The site on this target, a carboxypeptidase regulatory-like domain-containing protein from Planctomycetota, poses a mixed chemical problem. Its strands display aromatic and aliphatic side chains, while the surrounding loops carry polar and charged groups. A binder has to cover the greasy surface without leaving buried polar atoms short of partners.

Target sequence: MTLTRRAAVAALFVLTCSALSCGGPKRKPTYPTEGTLLLAGKPVGGVTVFLYSTDANETEPTHPFATTNPDGTFSLTTSAQNDGAPAGEYIVTLLYEPLDSPLARAKGKPPTFDKKYSDPKTSPLRAKIENKPKNTLDPFDVR

Starting minibinder, 63 residues: GLSPEEREREIRRFVRAFKHYLRYEIKEKGLKTDEEIEAADRELRRQMPPEYFQAPSWREILQ

Computed backbone of the complex, before any changes:
């Protein structure tokens, strides 16, 4: 009786160790990435930028995103604030939904974008992120 | 770091991004049952920054 209990505990321990070795929480490396958003050539803040991996073989896609600053700049976040995104190619979509500035909303018209930029199936915007310490995307100039 | 007001805004940005991606996943994969949606919610929370763990339940977010 005692030997079979010890063997069962040893087998469970081996299974849990294997799970920890093979299935531990691993995150893809991310590479810091900055970009700029322009609306008809002028910077636009308060826009959320979403990235969707275009890799059809990707089994664990990540969800990089950012919100643009008033000067139109942004820095991507995936797993930790401003850590960038995994290397690869992405479709980029835009959402304007201001959270932070009732005064800015009161002072002027909210920016409007063509609806095509809001849907990964229609957006023409692309980002390529490389395995290097800093990525600077070409500016997105949208209408 | 961040001031309390800046941290609250950052949390709201993460919650908004989470809501957007969860709705997209539900639509694209045709998820229909609470079990399927709950599985997608768990996976998405695993991938996003830990600040999101303060976000409301997916039932509240999707309302």
């Amino acid at each position: 009786m005692t030997l079979t209990r010890r063997a069962a505990v040893a087998a469970l321990f081996v299974l849990t160790c294997s799970a920890l070795s093979c299935g531990g929480p691993k995150r893809k490396p991310t590479y810091p990435t900055e970009g700029t958003l322009l609306l008809a050539g002028k910077p636009v803040g308060g826009v959320t930028v979403f990235l969707y991996s275009t890799d059809a073989n990707e089994t664990e896609p990540t969800h990089p995103f950012a919100t643009t600053n008033p000067d139109g700049t942004f820095s991507l976040t995936t797993s930790a604030q401003n850590d960038g995104a995994p290397a690869g190619e992405y479709i980029v979509t835009l959402l304007y939904e201001p959270l932070d500035s009732p005064l800015a909303r009161a002072k002027g018209k909210p920016p409007t974008f063509d609806k095509k930029y809001s849907d990964p199936k229609t957006s023409p915007l692309r980002a390529k992120i490389e395995n290097k310490p800093k990525n600077t995307l070409d500016p997105f100039d949208v209408r | 770091g961040l001031s309390p007001e800046e941290r609250e805004r950052e949390i709201r940005r993460f919650v908004r991004a989470f809501k957007h991606y969860l709705r997209y996943e539900i639509k694209e994969k045709g998820l229909k049952t609470d079990e399927e949606i709950e599985a997608a919610d768990r996976e998405l929370r695993r991938q996003m920054p830990p600040e999101y763990f303060q976000a409301p339940s997916w039932r509240e977010i999707l309302q």

Nothing here has been assayed: every structure and every effect on binding is a model's prediction. Each variant mutates the parent sequence, meaning the best binder so far.

## Variant 1: Y24K, E28R

On the binder's first helix, Tyr24 rests against target Tyr52 and Pro120, and Glu28 pairs with target Lys121. Following Y24K and E28R, the complex shows greatly impaired predicted binding. No reliable pose emerges. Lost aromatic packing and new positive charge near target Lys121 could both contribute.

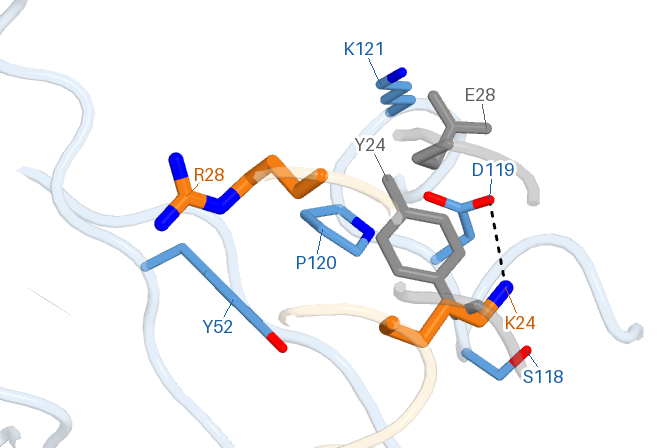
Y24K and E28R near target Tyr52, Pro120 and Lys121, with old side chains gray, new ones orange and target residues blue. These views use one predicted model apiece and draw its polar contacts as dashes; a bond that most other predictions lack is treated as absent in the text.

## Variant 2: R9K, A17Y

In the same helix, Arg9 grazes target Asp100 and Ala17 sits against target Phe65. Bearing R9K and A17Y, the binder is predicted to bind less strongly, and its placement becomes uncertain. A tyrosine may not fit where a methyl group sat, although the two mutations are not separated.

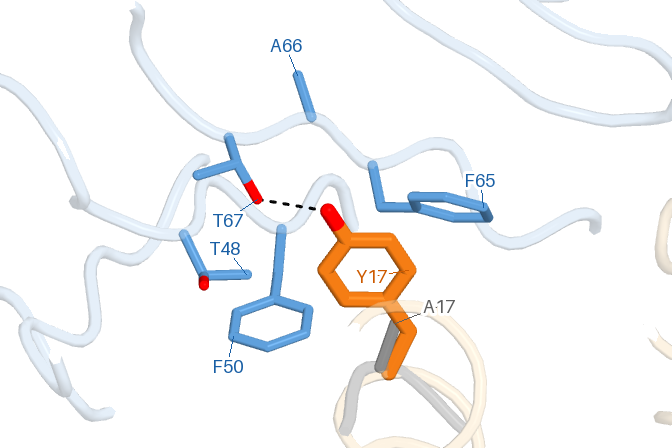
A17Y beside target Phe50, Phe65 and Thr67.

## Variant 3: R12V, L44D

Binder Arg12 skims target Leu99 and Asp100, while Leu44, on the second helix, leans on target His63. The computed outcome of R12V and L44D for target engagement is a large loss, with no dependable pose. Putting a carboxylate into a packed position is plausibly costly, and valine also suits helices poorly.

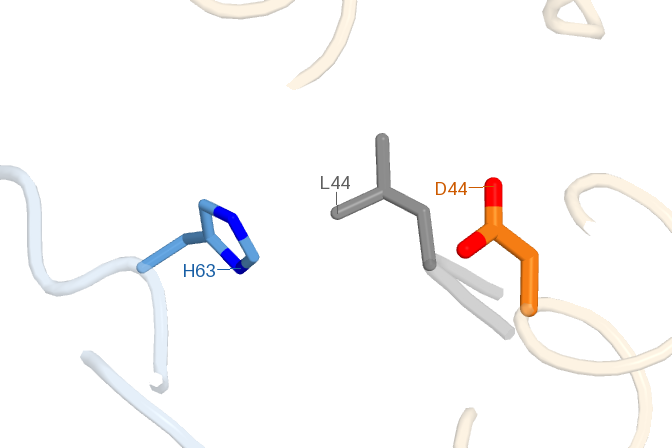
L44D beside target His63, overlaid on the parent's pose.

## Variant 4: Y21W

Tyr21, on the binder's first helix, nestles against target Phe50, Tyr52 and His63 and hydrogen-bonds to the backbone of Leu51 and Pro64. Following Y21W, the modelled complex shows greatly improved binding.

Tryptophan keeps those ring contacts, adds packing against target Leu51 and bonds instead to the backbone of His63. Binder Glu25 also gains a hydrogen bond to target His63. The broader indole probably fills this patch better while still offering a donor. This variant becomes the parent sequence.

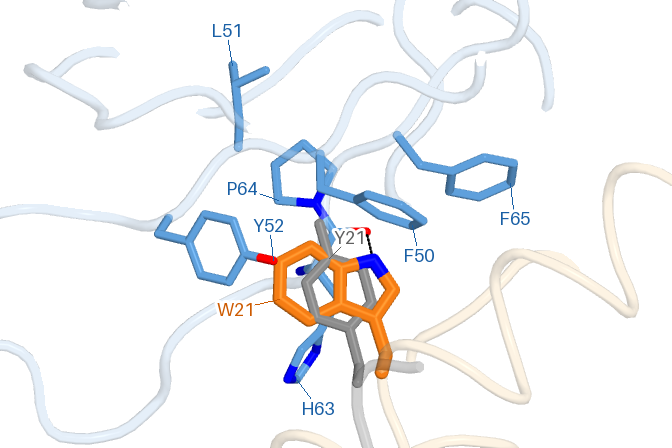
Y21W among target Phe50, Leu51, Tyr52 and His63.

## Variant 5: R13K, W21Y

Binder Arg13 lies against target Thr67, and binder Trp21 covers the aromatic patch. With R13K and W21Y, the binder is expected to bind far less strongly. Lysine still reaches Thr67, but tyrosine returns to its earlier contacts and binder Glu25 loses its bond. The reversion is the likelier cause, since it undoes the previous gain.

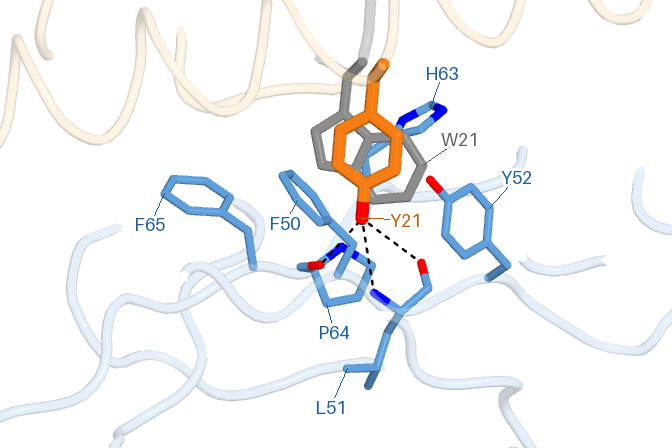
W21Y among target Phe50, Tyr52, His63 and Pro64.

## Variant 6: R13Q, W21F

The same binder positions, facing target Thr67 and the aromatic patch, now receive R13Q and W21F. The predicted result is a large loss of engagement. Glutamine keeps the Thr67 contact, while phenylalanine meets the target's rings but cannot hydrogen-bond to its backbone. Aromatic character alone seems insufficient, though R13Q may contribute.

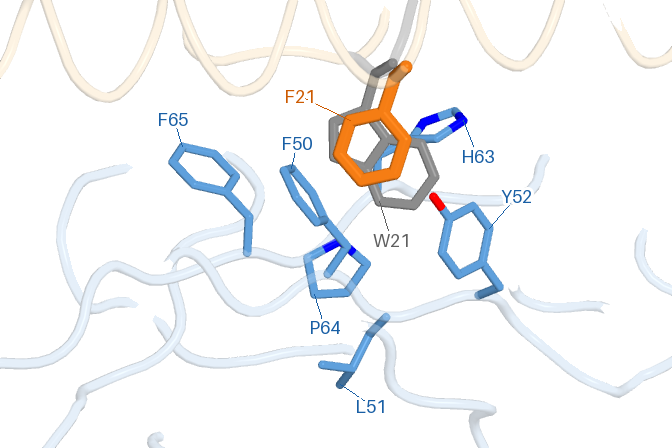
W21F among target Phe50, Leu51, Tyr52 and His63.

## Variant 7: R13D, R16V

Binder Arg13 touches target Thr67. A turn along the helix, Arg16 hydrogen-bonds to target Thr48 and the Glu97 backbone, and lies across Leu95, Glu97 and Leu99. Following R13D and R16V, computed binding is essentially unchanged.

Aspartate retains the Thr67 contact, whereas valine hardly reaches the target. Arg16's contacts may be worth less than they appear, or the mutations may offset each other. Neither is kept.

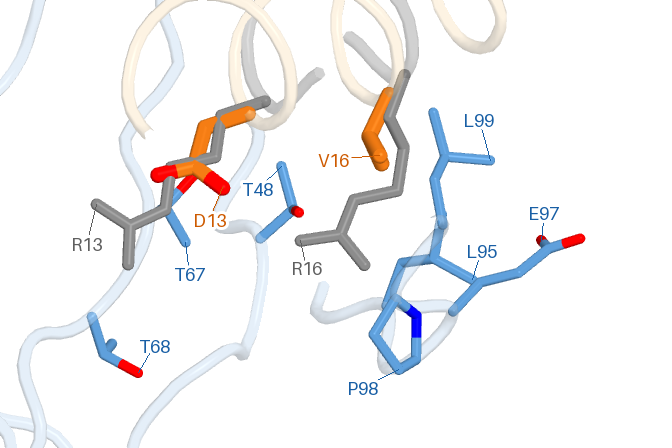
R13D and R16V near target Thr48, Thr67, Glu97 and Leu99.

## Variant 8: P49Y

Pro49, in the loop after the binder's second helix, fits against target Thr77, Thr78, Ser79 and Ala80. Bearing P49Y, the binder has about the same predicted affinity. Tyrosine only brushes Ser79, so the contacts do not explain the tolerance. The parent sequence keeps proline.

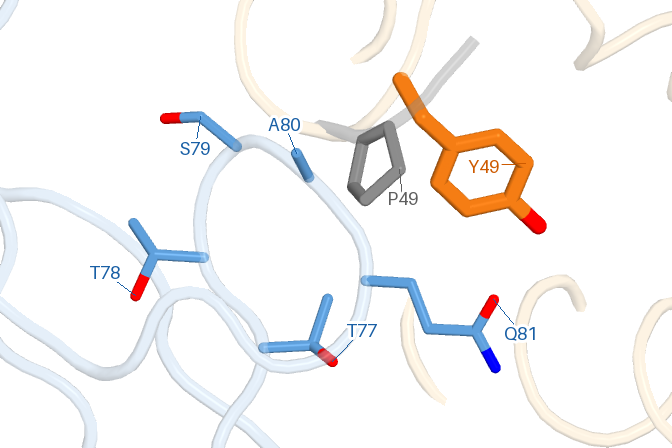
P49Y beside the target loop from Thr77 to Gln81.

## Variant 9: R12K

Binder Arg12 makes only glancing contact with target Leu99 and Asp100. The modelled outcome of R12K is no appreciable change. Lysine forms a salt bridge with Asp100, but water probably competes with an ion pair at the rim. The parent sequence stands.

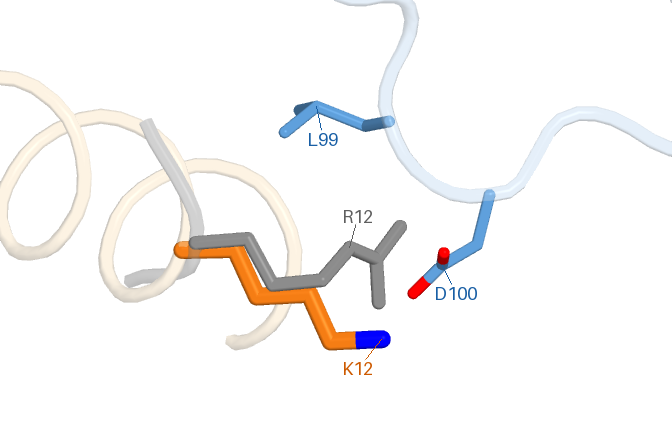
R12K near target Leu99 and Asp100.

## Variant 10: Q47H

Gln47, on the binder's second helix, hydrogen-bonds to target His63. Following Q47H, the complex shows impaired predicted binding. Histidine loses that bond and merely skims target Arg27, Thr78 and Ser79. Its rigid ring presumably cannot put a polar atom where the flexible amide does.

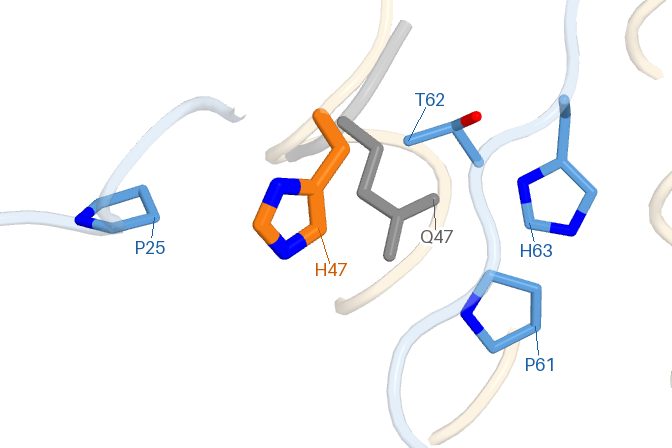
Q47H near target Pro61, Thr62 and His63.

## Variant 11: E10L, R12K

Early in the binder's first helix, Glu10 just reaches target Gln81, and Arg12 grazes target Leu99 and Asp100. Carrying E10L and R12K, the binder is predicted to bind more strongly.

Leucine settles against Gln81, binder Phe14 gains contact with target Thr77, and the lysine has no steady partner. Because R12K alone is neutral, E10L probably supplies the gain, perhaps by replacing a little-used charge with packing surface. Both mutations enter the parent sequence.

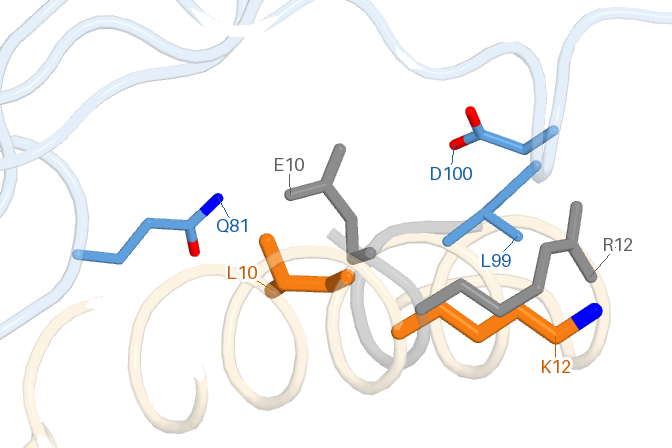
E10L and R12K with target Gln81, Leu99 and Asp100.

## Variant 12: W21Y

In the new parent sequence, Trp21 still contacts target Phe50, Leu51, Tyr52 and His63. The computed outcome of W21Y is a large loss of engagement.

The pose shifts. Tyrosine recovers its bonds to the target backbone, but binder Glu25 and Gln47 lose theirs to target His63 and Pro61, respectively. This single mutation isolates the value of tryptophan, which appears to position its polar neighbours as well as pack.

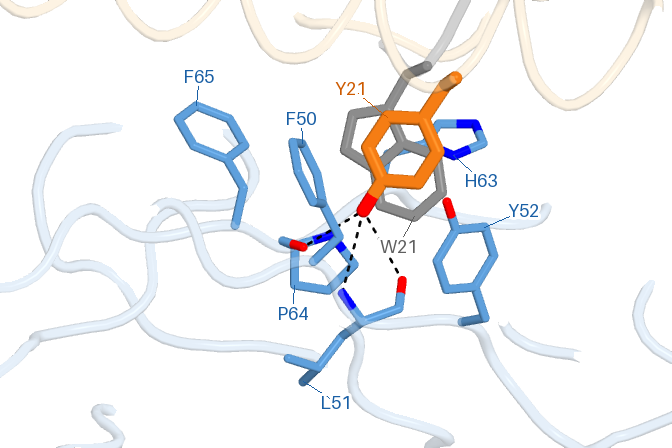
W21Y among target Phe50, Leu51, His63 and Pro64.

## Variant 13: R13K, E25M

Binder Arg13 now touches target Thr67 and pairs with Asp100, while binder Glu25 hydrogen-bonds to target His63. Following R13K and E25M, predicted binding is severely impaired, and no trustworthy pose remains. Methionine is a poor substitute for a carboxylate acceptor, which may explain the loss, but the lysine cannot be excluded.

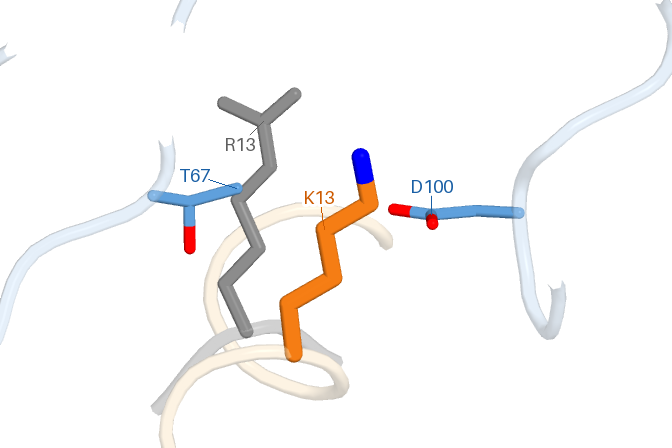
R13K near target Thr67 and Asp100, overlaid on the parent's pose.

## Variant 14: P49S

Binder Pro49 rests on target Thr77, Ser79 and Ala80. Bearing P49S, the binder is expected to bind less strongly. Serine scarcely meets Ser79, and binder Phe14 and Arg46 lose contact with target Thr77 and Pro25, respectively. Since tyrosine was tolerated in the earlier parent, lost nonpolar bulk may matter more than lost rigidity.

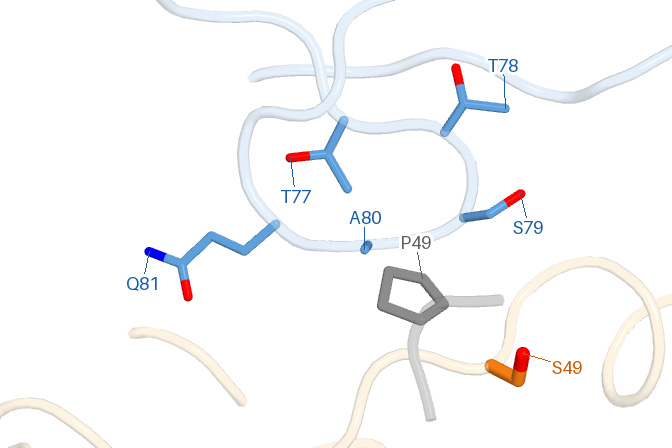
P49S beside target Thr77, Ser79 and Ala80.

## Variant 15: R46Q, P49M

Arg46, on the binder's second helix, lies against target Pro25, and binder Pro49 meets the target loop around Ser79. The predicted outcome of R46Q and P49M is a loss. Glutamine only brushes Pro25, and methionine finds no lasting contact. Either could be responsible, but bulk alone evidently does not preserve proline's fit.

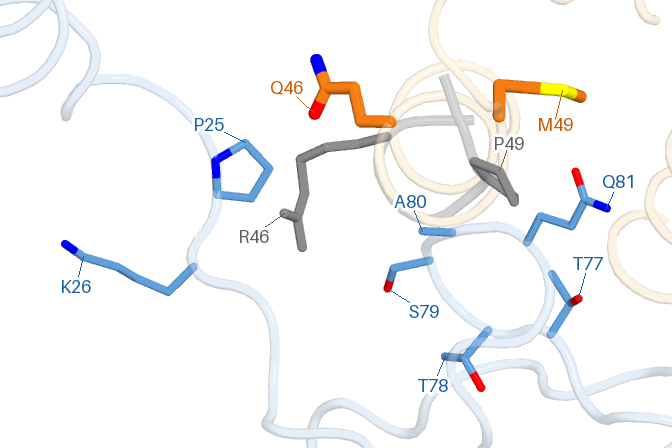
R46Q and P49M near target Pro25, Thr77 and Ser79.

## Variant 16: R13Q, L22A

Binder Arg13 engages target Thr67 and Asp100, whereas Leu22, on the same helix, has no steady target contact. Following R13Q and L22A, the modelled complex shows much weaker binding.

Glutamine touches target Thr67 and Leu99 but gives up the salt bridge, and binder Gln47 loses its bond to target Pro61. The alanine stays off the target. Leu22 might support the binder's own fold, although its effect cannot be separated from the lost charge.

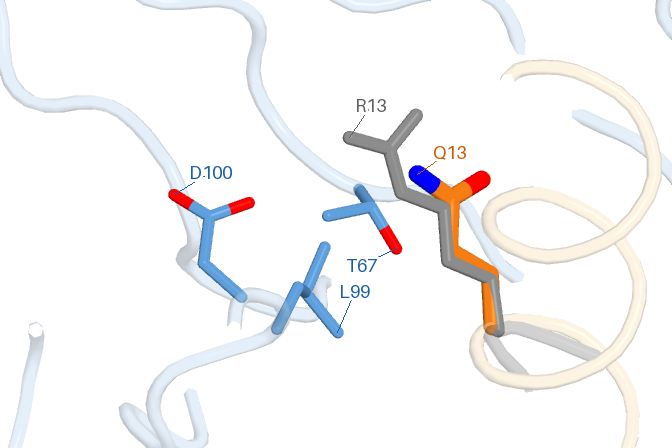
R13Q near target Thr67, Leu99 and Asp100.

## Variant 17: F14I, E25N

On the binder's first helix, Phe14 spans target Phe65, Thr77 and Gln81, and Glu25 bonds to target His63. With F14I and E25N, the binder is predicted to bind far less strongly and cannot be placed reliably. Both side chains shrink, so lost ring packing, a broken hydrogen bond or both may be responsible.

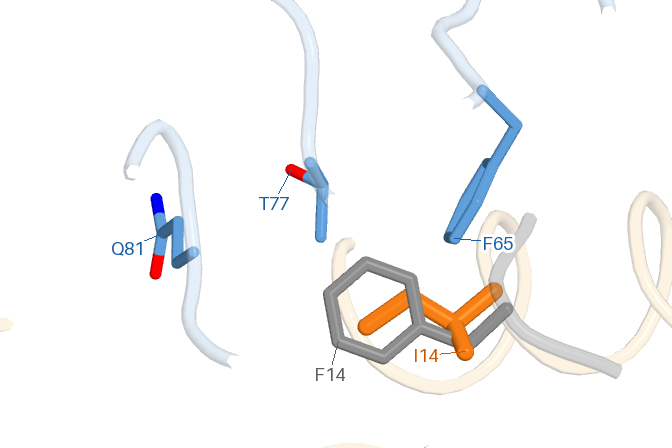
F14I among target Phe65, Thr77 and Gln81.

## Variant 18: H20W

Binder His20 sits against target Phe50 and hydrogen-bonds to target Tyr52. The computed outcome of H20W is a large loss, without a convincing pose. The indole is probably too large here and unable to reproduce histidine's bond, even though it suits the very next position.

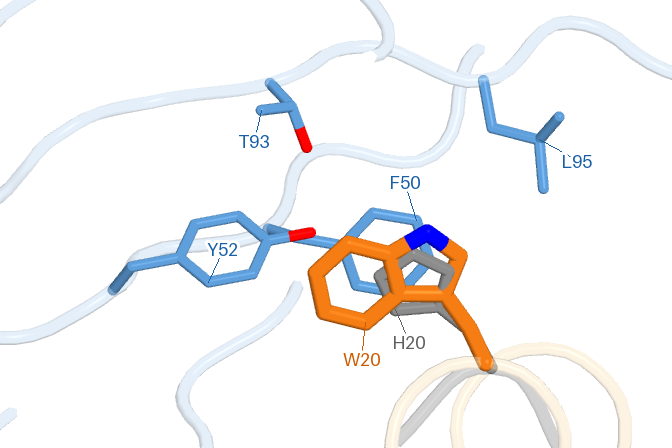
H20W near target Phe50, Tyr52 and Leu95, overlaid on the parent's pose.

## The resulting design

Variant 11 is the best overall. It carries E10L, R12K and Y21W, has a confidently modelled interface, and is predicted to bind far better than the starting design.

Final sequence: GLSPEERERLIKRFVRAFKHWLRYEIKEKGLKTDEEIEAADRELRRQMPPEYFQAPSWREILQ

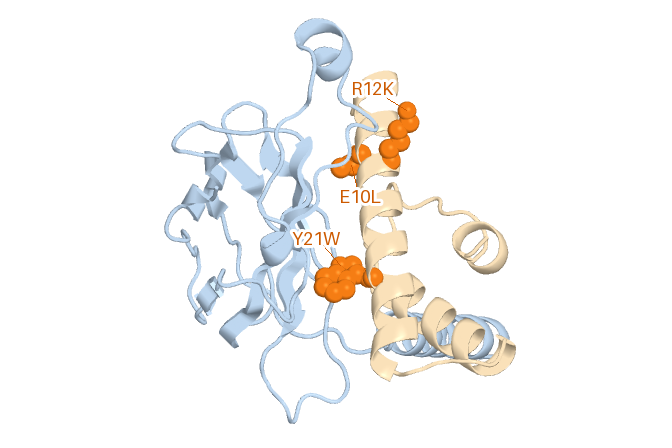
The final complex, with the target pale blue, the binder pale orange and the side chains from E10L, R12K and Y21W as orange spheres.

Above all, the predictions favor tryptophan at binder position 21, covering target Phe50, Leu51, Tyr52 and His63 while bonding to the backbone. They also favor a compact polar ring at 20, glutamine at 47 to reach target His63, and probably leucine at 10 against target Gln81. Proline suits position 49, where only tyrosine matches it among the replacements tried.

Paired mutations give less certain support for keeping binder Phe14 and a small Ala17 over target Phe65, binder Tyr24 on target Tyr52, and the binder's acceptor Glu25 and nonpolar Leu44 around target His63. Binder positions 12 and 16 look more forgiving.

The predictions argue against a smaller ring at 21 or a larger one at 20. More tentatively, they discourage positive charge facing target Lys121, a carboxylate at binder position 44, and trimming a hydrophobic residue such as binder Leu22 merely because it does not touch the target.